# An antibody Fv against a SpoIIAA-like protein

The surface this antibody covers is a helix with a mix of greasy, polar and charged side chains, together with the neighboring strand, loops and C-terminal helix. It belongs to a SpoIIAA-like protein from Geothermobacter hydrogeniphilus. Every structure here is computed, and every gain, loss or tie in binding is an estimate rather than a measurement.

Target sequence: MDLWFDEKNNIAYIVLTGTLNKDIVLEALESTINCDKYKNGMCRLWDLRNADFSELKSEDIMSIATKSCKLSSTVSEVNVAIVVKDDLDYGLSRMFQSYTNRTSQNMVFRTIEEAEQWLMEVG

Starting Fv: VH: EVQLVESGGGLVQPGGSLRLSCAASGFTFSYSQMHWVRQAPGKGLEWVASIFVIFGDTYYADSVKGRFTISADTSKNTAYLQMNSLRAEDTAVYYCARANDGDRVDYGGMAYWGQGTLVTVSS VL: DIQMTQSPSSLSASVGDRVTITCRASQSIFHNLAWYQQKPGKAPKLLIYSAIFLLSGVPSRFSGSRSGTDFTLTISSLQPEDFATYYCQQYADIPYTFGQGTKVEIK

Backbone model:
Amino acid sequence: MDLWFDEKNNIAYIVLTGTLNKDIVLEALESTINCDKYKNGMCRLWDLRNADFSELKSEDIMSIATKSCKLSSTVSEVNVAIVVKDDLDYGLSRMFQSYTNRTSQNMVFRTIEEAEQWLMEVG
Amino acid sequence: EVQLVESGGGLVQPGGSLRLSCAASGFTFSYSQMHWVRQAPGKGLEWVASIFVIFGDTYYADSVKGRFTISADTSKNTAYLQMNSLRAEDTAVYYCARANDGDRVDYGGMAYWGQGTLVTVSS
Amino acid sequence: DIQMTQSPSSLSASVGDRVTITCRASQSIFHNLAWYQQKPGKAPKLLIYSAIFLLSGVPSRFSGSRSGTDFTLTISSLQPEDFATYYCQQYADIPYTFGQGTKVEIK
Repeated sequence: MDLWFDEKNNIAYIVLTGTLNKDIVLEALESTINCDKYKNGMCRLWDLRNADFSELKSEDIMSIATKSCKLSSTVSEVNVAIVVKDDLDYGLSRMFQSYTNRTSQNMVFRTIEEAEQWLMEVG
Repeated sequence: EVQLVESGGGLVQPGGSLRLSCAASGFTFSYSQMHWVRQAPGKGLEWVASIFVIFGDTYYADSVKGRFTISADTSKNTAYLQMNSLRAEDTAVYYCARANDGDRVDYGGMAYWGQGTLVTVSS
Repeated sequence: DIQMTQSPSSLSASVGDRVTITCRASQSIFHNLAWYQQKPGKAPKLLIYSAIFLLSGVPSRFSGSRSGTDFTLTISSLQPEDFATYYCQQYADIPYTFGQGTKVEIK
């Protein structure tokens, strides 16, 4: 996991590579929100273009969504961009988005540039 | 180009059954979320059912639970709505719909709609 | 379930008028709201997603905004092709729900 912060634009960047499972995703989220540079309400950009979702199942997506809602602070509305390359990863990210929309604003993109533009427009 | 074509509508007596089909093309059907939305004559739009095609997870409006079944056949790129125990209040134009599919993606926005198929339930 | 209260139910306007349509959600939905245009005998057409973003090919006279649970569709200068019924729709939680619609008629 690579994690860095653009404090000027209020964005945390999370990069995951390789084969994902639910524990890897949740550990990355927990590490991000517990980092001392992470400010409450900071937008998140997940760069998953080099990640492989093929081992994830429906129950994993639901478990990630449920636990992400619990791990995310209830004190601030947050905008989350998810960037993926493959159509499978895209479809699974859509499913995740559907389960989390009541607790955060999630959007899925094919490019970092579109994701950054969206975060600037909604932030 | 994305196309959705509904078929299977018609006149049916109360208590009868119909199966609607939504033939899809121009996108990766297996990774899509498909919806059925209905509109009674002179009335507004009502969400009926959704399916995440990849895992077959289904969701229904309370008004149709236990009577309607959404399904998908990836070998035919077709979604179905099996409607049983039909009632007069099920009379509507039935649309199939799909979320936006581009560089900026929004799973909630139904960007692609079929032309609709009319179902009339009367004695 | 999330209720969407749309107003007005109808309005009359002239070409060139500024038109404003509102939706209120019964609970927080963040930006998980879409606006649709529907003409008689046609399927709905998506105009705005994520409350504020125009779908590609939608004219720039359409705009969306959010203030808490209140959402607004604005047409800055009404054109002849804009006479239609408009719906908001939340997609924050199942069941997805629509507002009852606003019919925009020529004066």

Numbering is sequential along each chain. Antibody residues are marked VH or VL, and unmarked residues are the target's. Each mutant is built on and compared with the working design, the best so far.

## Mutant 1

Do VH A99P and VL Y91E increase predicted binding, decrease it or leave it unchanged?

They increase it, and both enter the working design. VH Ala99 has no steady contact, whereas proline packs against Arg94 and may stiffen CDR-H3. VL Glu91 only grazes Asn101, giving up the tyrosine's backbone hydrogen bond. Elsewhere, VH Asp101 gains a backbone hydrogen bond to Arg110. Neither substitution can claim the credit alone.

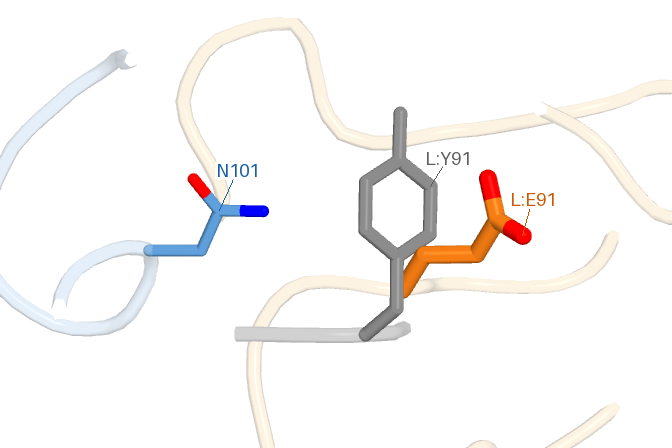
VL Y91E beside Asn101, with the old side chain gray, the new one orange and the target blue. Only one of the repeated predictions is pictured each time, with dashes for its possible hydrogen bonds; a bond that most other predictions lack is treated as absent in the text.

## Mutant 2

Is the mutant with VH D57G and VL D93S predicted to bind worse than the working design?

Yes, far worse, with no reliable binding geometry. VH Asp57 hydrogen-bonds to Ser58 and Tyr99, and VL Asp93 lies against Arg102. Removing both carboxylates plausibly loosens two separate polar footholds.

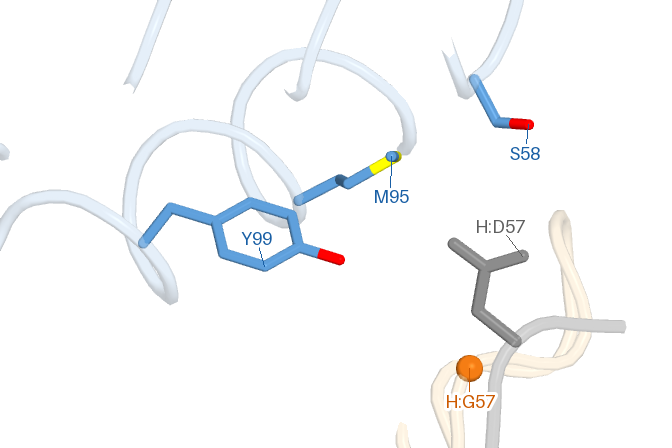
VH D57G with Ser58, Met95 and Tyr99.

## Mutant 3

Do VH F55S and VH V105A improve modelled binding, or are they a liability?

They are a liability. VH Phe55 in CDR-H2 covers Lys57, Ser58, Leu92 and Met95, while serine just brushes Ser58 and Met95. VH Ala105 keeps little of the valine's contact with Glu114. VH Ile54 gains packing on Gly91 and Met95, but the VH Asp57–Ser58 and VH Tyr59–Tyr99 hydrogen bonds disappear.

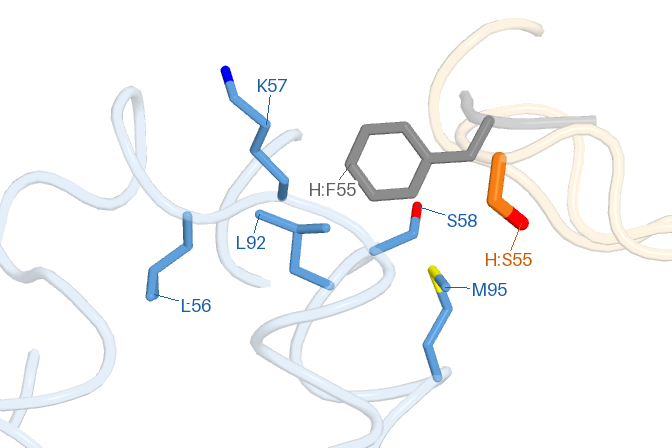
VH F55S with Lys57, Ser58, Leu92 and Met95.

## Mutant 4

What do VH Y31N and VL N32E do to expected affinity?

They reduce it sharply, and the complex can no longer be modelled with confidence. VH Tyr31 in CDR-H1 packs on Asp87 and Leu88, which a small asparagine would struggle to cover. VL Asn32 in CDR-L1 hydrogen-bonds to Asn101 and Gln105. Glutamate is longer and lacks the amide's hydrogen-bond donor, so either change could be responsible.

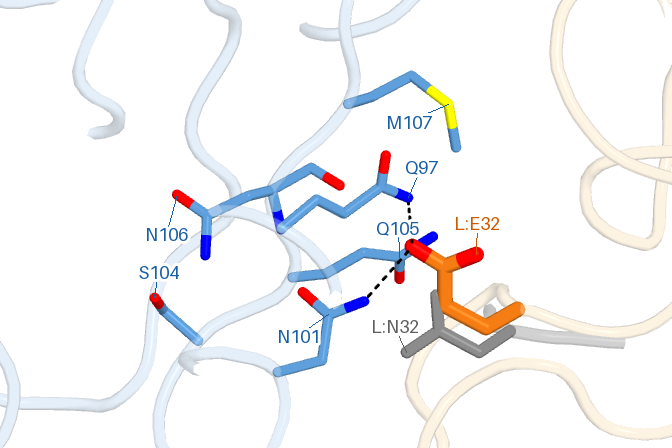
VL N32E with Asn101, Ser104 and Gln105.

## Mutant 5

Do VH Y31G, VH I54Y and VL N32G cost anything in predicted binding?

Yes, a great deal, and no dependable structure emerges. The glycines remove the ring on Asp87 and Leu88 and the amide at Asn101 and Gln105. Tyrosine also adds bulk where VH Ile54 meets Leu92. The three effects cannot be separated.

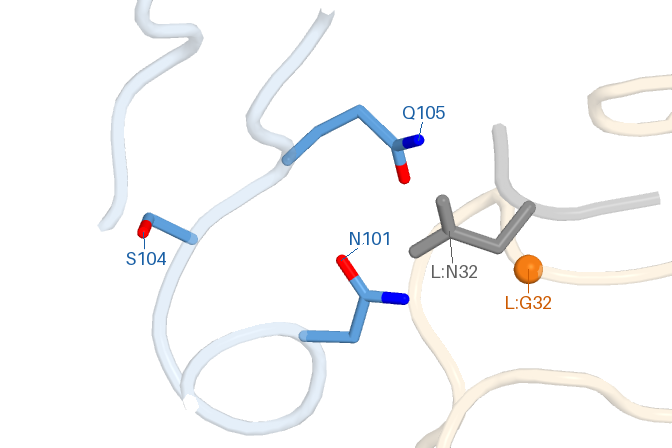
VL N32G with Asn101, Ser104 and Gln105.

## Mutant 6

With VH Q33E and VH N100G, is computed binding higher, lower or unchanged?

It is much higher, and both join the working design. VH Gln33 hardly reaches Arg94, but the similarly sized, negative glutamate forms a salt bridge with it. VH Asn100 only skims Tyr90, whereas glycine hydrogen-bonds to it through the backbone. VH Asp101 also gains a salt bridge to Arg110. Pairing both arginines with acids is a likely source of the gain.

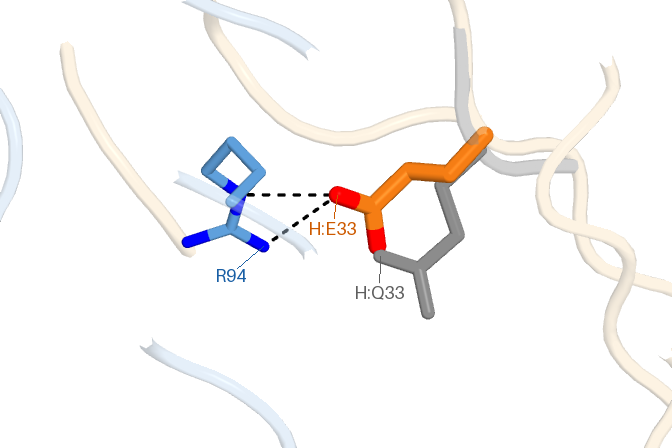
VH Q33E with Arg94.

## Mutant 7

Is the mutant with VH Y31W and VH Y107L expected to bind worse than the working design?

Yes, much worse. VH Trp31 keeps the tyrosine's contacts with Asp87 and Leu88. In the working design, VH Tyr107 of CDR-H3 spans Tyr90, Met107 through Arg110, and Glu114, hydrogen-bonding to Glu114 and the Arg110 backbone. Leucine, with no ring or hydroxyl, retains only Tyr90 and Phe109, making it the likelier cause.

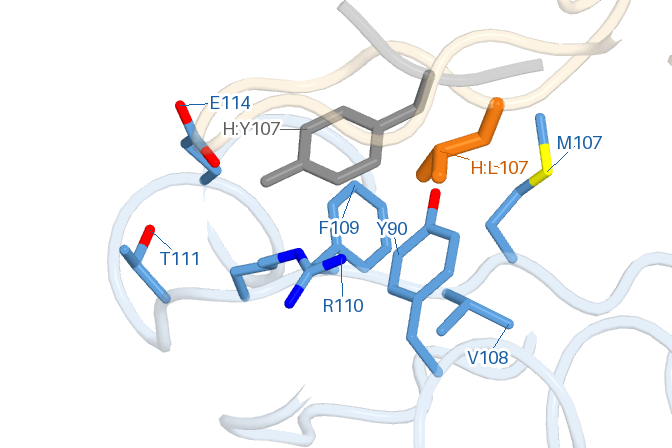
VH Y107L with Tyr90, Phe109, Arg110 and Glu114.

## Mutant 8

Are VH E33L and VL N32T a help or a liability for predicted binding?

They are a serious liability. VH Leu33 rests against Arg94 but cannot replace the salt bridge. VL Thr32 loses the asparagine's hydrogen bonds to Asn101 and makes only glancing contact there and at Gln105. New backbone hydrogen bonds from CDR-H3 to Arg94 apparently do not compensate.

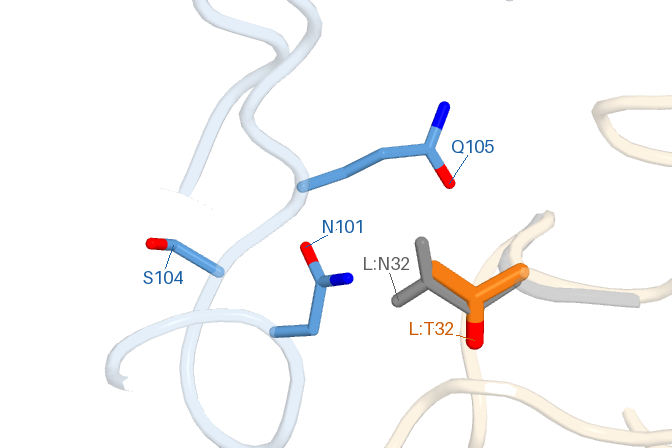
VL N32T with Asn101, Ser104 and Gln105.

## Mutant 9

How does modelled affinity respond to VH E33F and VL H31L?

It falls steeply, leaving the binding geometry uncertain. Phenylalanine offers Arg94 no countercharge. VL His31 packs on Gln105 and Val122 and hydrogen-bonds to Gln105 through its backbone. Leucine could keep that bond in principle, but may suit this partly polar spot less well.

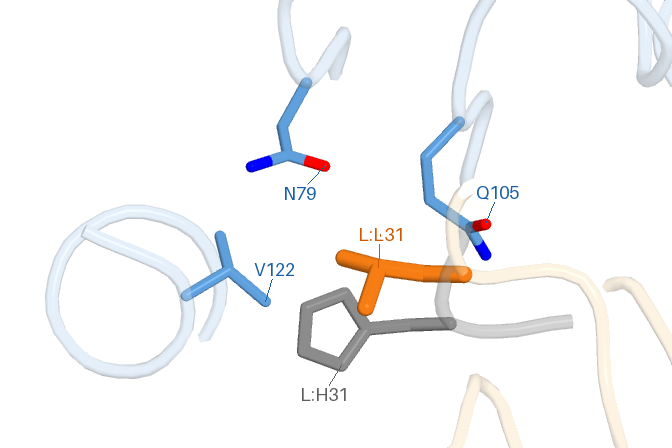
VL H31L with Asn79, Gln105 and Val122.

## Mutant 10

Is there a predicted binding cost to VH E33K and VH G102P?

Yes, a large one. VH Lys33 hydrogen-bonds to Ser98, but puts a positive charge where an acid paired with Arg94. VH Pro102 packs on Tyr90 and makes a backbone hydrogen bond to Arg110, both of which the glycine scarcely meets, yet neighboring VH Asp101 loses those same interactions. All three replacements of VH Glu33 fare badly, which points to the salt bridge, though none is tested alone.

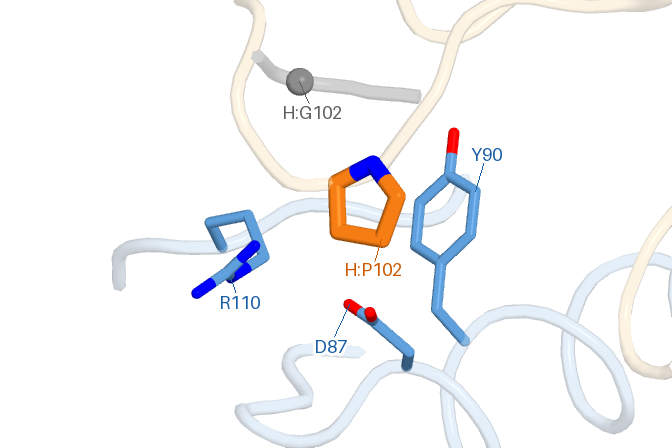
VH G102P with Asp87, Tyr90 and Arg110.

## Mutant 11

Do VH F55S and VH R104K raise, lower or preserve computed binding?

They leave it about the same, so the working design stays. Of the phenylalanine's four partners, VH Ser55 keeps only Met95. The contacts gained by VH Ile54 and the hydrogen bonds lost echo mutant 3, and VL Asp93 now forms a salt bridge with Arg102. Neither arginine nor lysine at VH 104 holds a steady contact. The ring at VH 55 seems dispensable in this background.

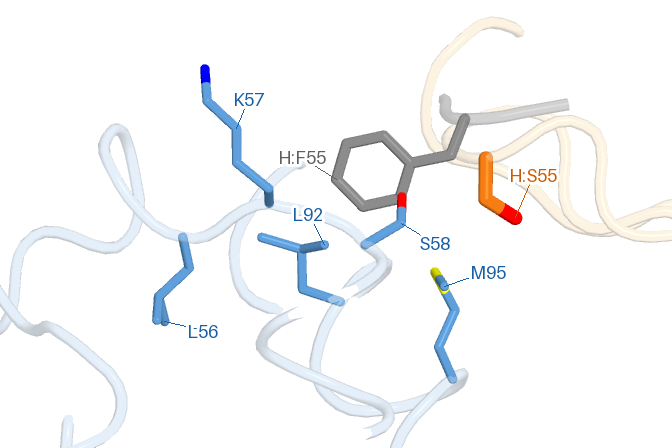
VH F55S with Lys57, Ser58, Leu92 and Met95.

## Mutant 12

Is the mutant with VH Y31W, VH G100P and VL Y96P a weaker predicted binder than the working design?

Yes, far weaker. VH Trp31 again keeps Asp87 and Leu88. VH Pro100 loses the glycine's backbone hydrogen bond to Tyr90, and the VH Asp101–Arg110 salt bridge goes too, suggesting that proline distorts the loop. VL Pro96 gives up only a faint contact with Ser98, though it might disturb CDR-L3.

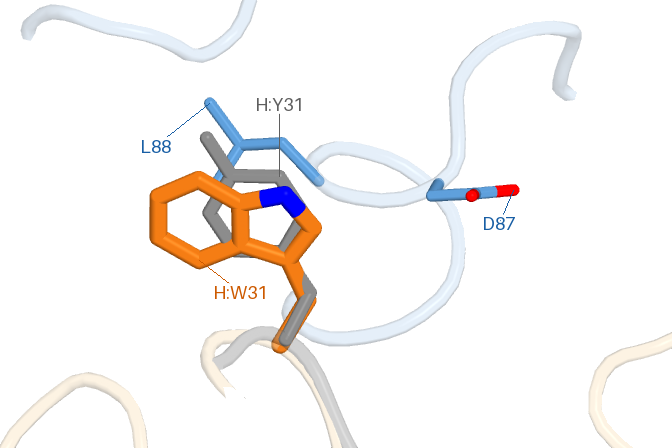
VH Y31W with Asp87 and Leu88.

## Mutant 13

Do VH T28H and VL F30Y help or hurt expected binding?

Neither; they are roughly neutral and are not kept. VH His28 packs on and hydrogen-bonds to Asp87, as threonine does. VL Tyr30 preserves the phenylalanine's packing on Glu77 and Thr103 through Gln105. Its added hydrogen bond to the Thr103 backbone brings no evident benefit, perhaps because it merely replaces one to water.

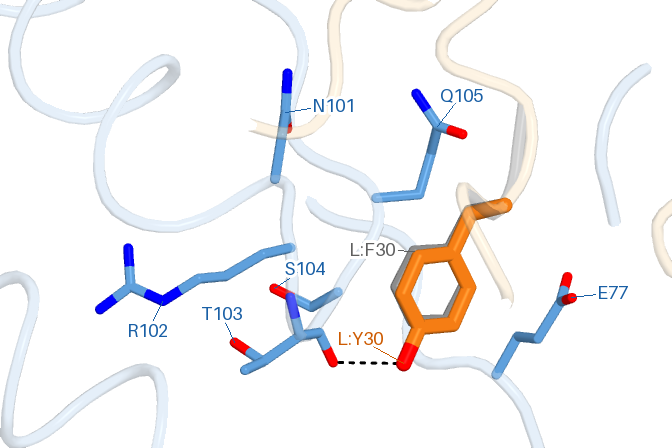
VL F30Y with Glu77, Thr103, Ser104 and Gln105.

## Mutant 14

What happens to predicted affinity with VH F55G, VH V105A and VH D106G?

It rises, and all three enter the working design. VH Gly55 retains only a trace of contact with Ser58, VH Ala105 leaves Glu114, and VH 106 has no steady contact before or after. The surrounding gains and losses match mutant 11, so contacts do not explain the improvement. The glycines may ease loop strain, or dropping VH Asp106 may remove an unhelpful charge. Since VH V105A also appears in the weaker mutant 3, context seems to matter.

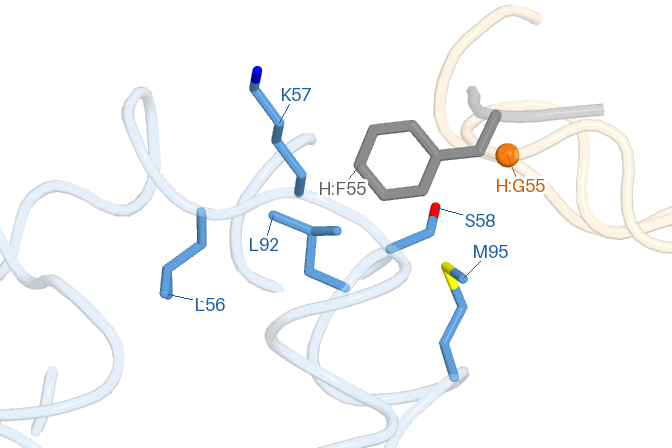
VH F55G with Lys57, Ser58, Leu92 and Met95.

## Mutant 15

Do VL S50R and VL A92G cost anything in modelled binding?

Yes, binding is lost. VL Ser50 in CDR-L2 hydrogen-bonds to Trp118, whereas the long arginine packs on Met107 instead. VL Gly92 sheds the alanine's slight contact with Arg102. Packing also disappears between VH Pro99 and Arg94, VL Asn32 and Asn101, and VL Ile52 and Glu121, suggesting a wider shift in the fit.

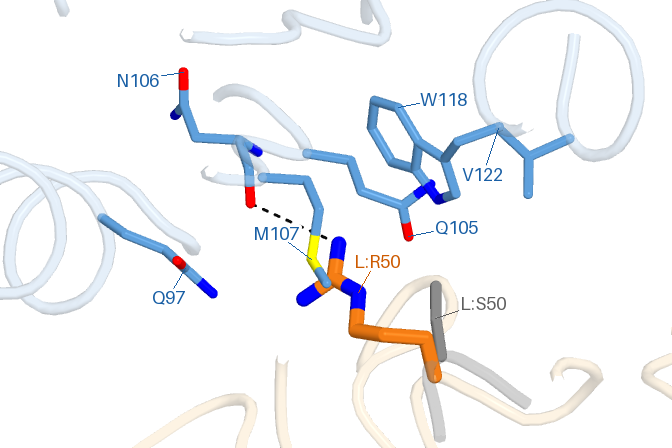
VL S50R with Gln105, Met107 and Trp118.

## What this target wants from a binder

The best design is mutant 14, which carries VH Q33E, F55G, A99P, N100G, V105A and D106G with VL Y91E. It is predicted to bind far better than the starting Fv, with a confidently modelled interface.

Final Fv: VH: EVQLVESGGGLVQPGGSLRLSCAASGFTFSYSEMHWVRQAPGKGLEWVASIFVIGGDTYYADSVKGRFTISADTSKNTAYLQMNSLRAEDTAVYYCARPGDGDRAGYGGMAYWGQGTLVTVSS VL: DIQMTQSPSSLSASVGDRVTITCRASQSIFHNLAWYQQKPGKAPKLLIYSAIFLLSGVPSRFSGSRSGTDFTLTISSLQPEDFATYYCQQEADIPYTFGQGTKVEIK

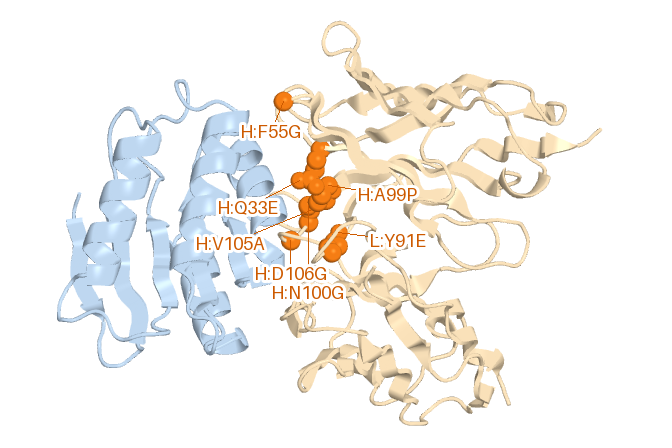
The final complex, with the target pale blue, the binder pale orange and side chains that differ from the start as orange spheres.

With the caveat that every mutant combines substitutions, the predictions favor acids facing the target's arginines: VH Glu33 at Arg94, VH Asp101 at Arg110 and VL Asp93 at Arg102. They favor aromatic rings at VH 107, across Tyr90, Phe109 and Glu114, at VH 31, over Asp87 and Leu88, and at VL 30, where phenylalanine and tyrosine appear interchangeable.

The polar patches seem to suit VL His31 and VL Asn32 near Gln105 and Asn101, VL Ser50 at Trp118, and VH Asp57 at Tyr99. VH Pro99 and VH Gly100 hold CDR-H3 against Arg94 and Tyr90. With VH Ile54 covering Leu92 and Met95, VH 55 can be small.

The predictions argue against hydrophobic or positive side chains at VH 33, leucine at VH 107, proline at VH 100, a long basic residue at VL 50, and giving up the amide at VL 32.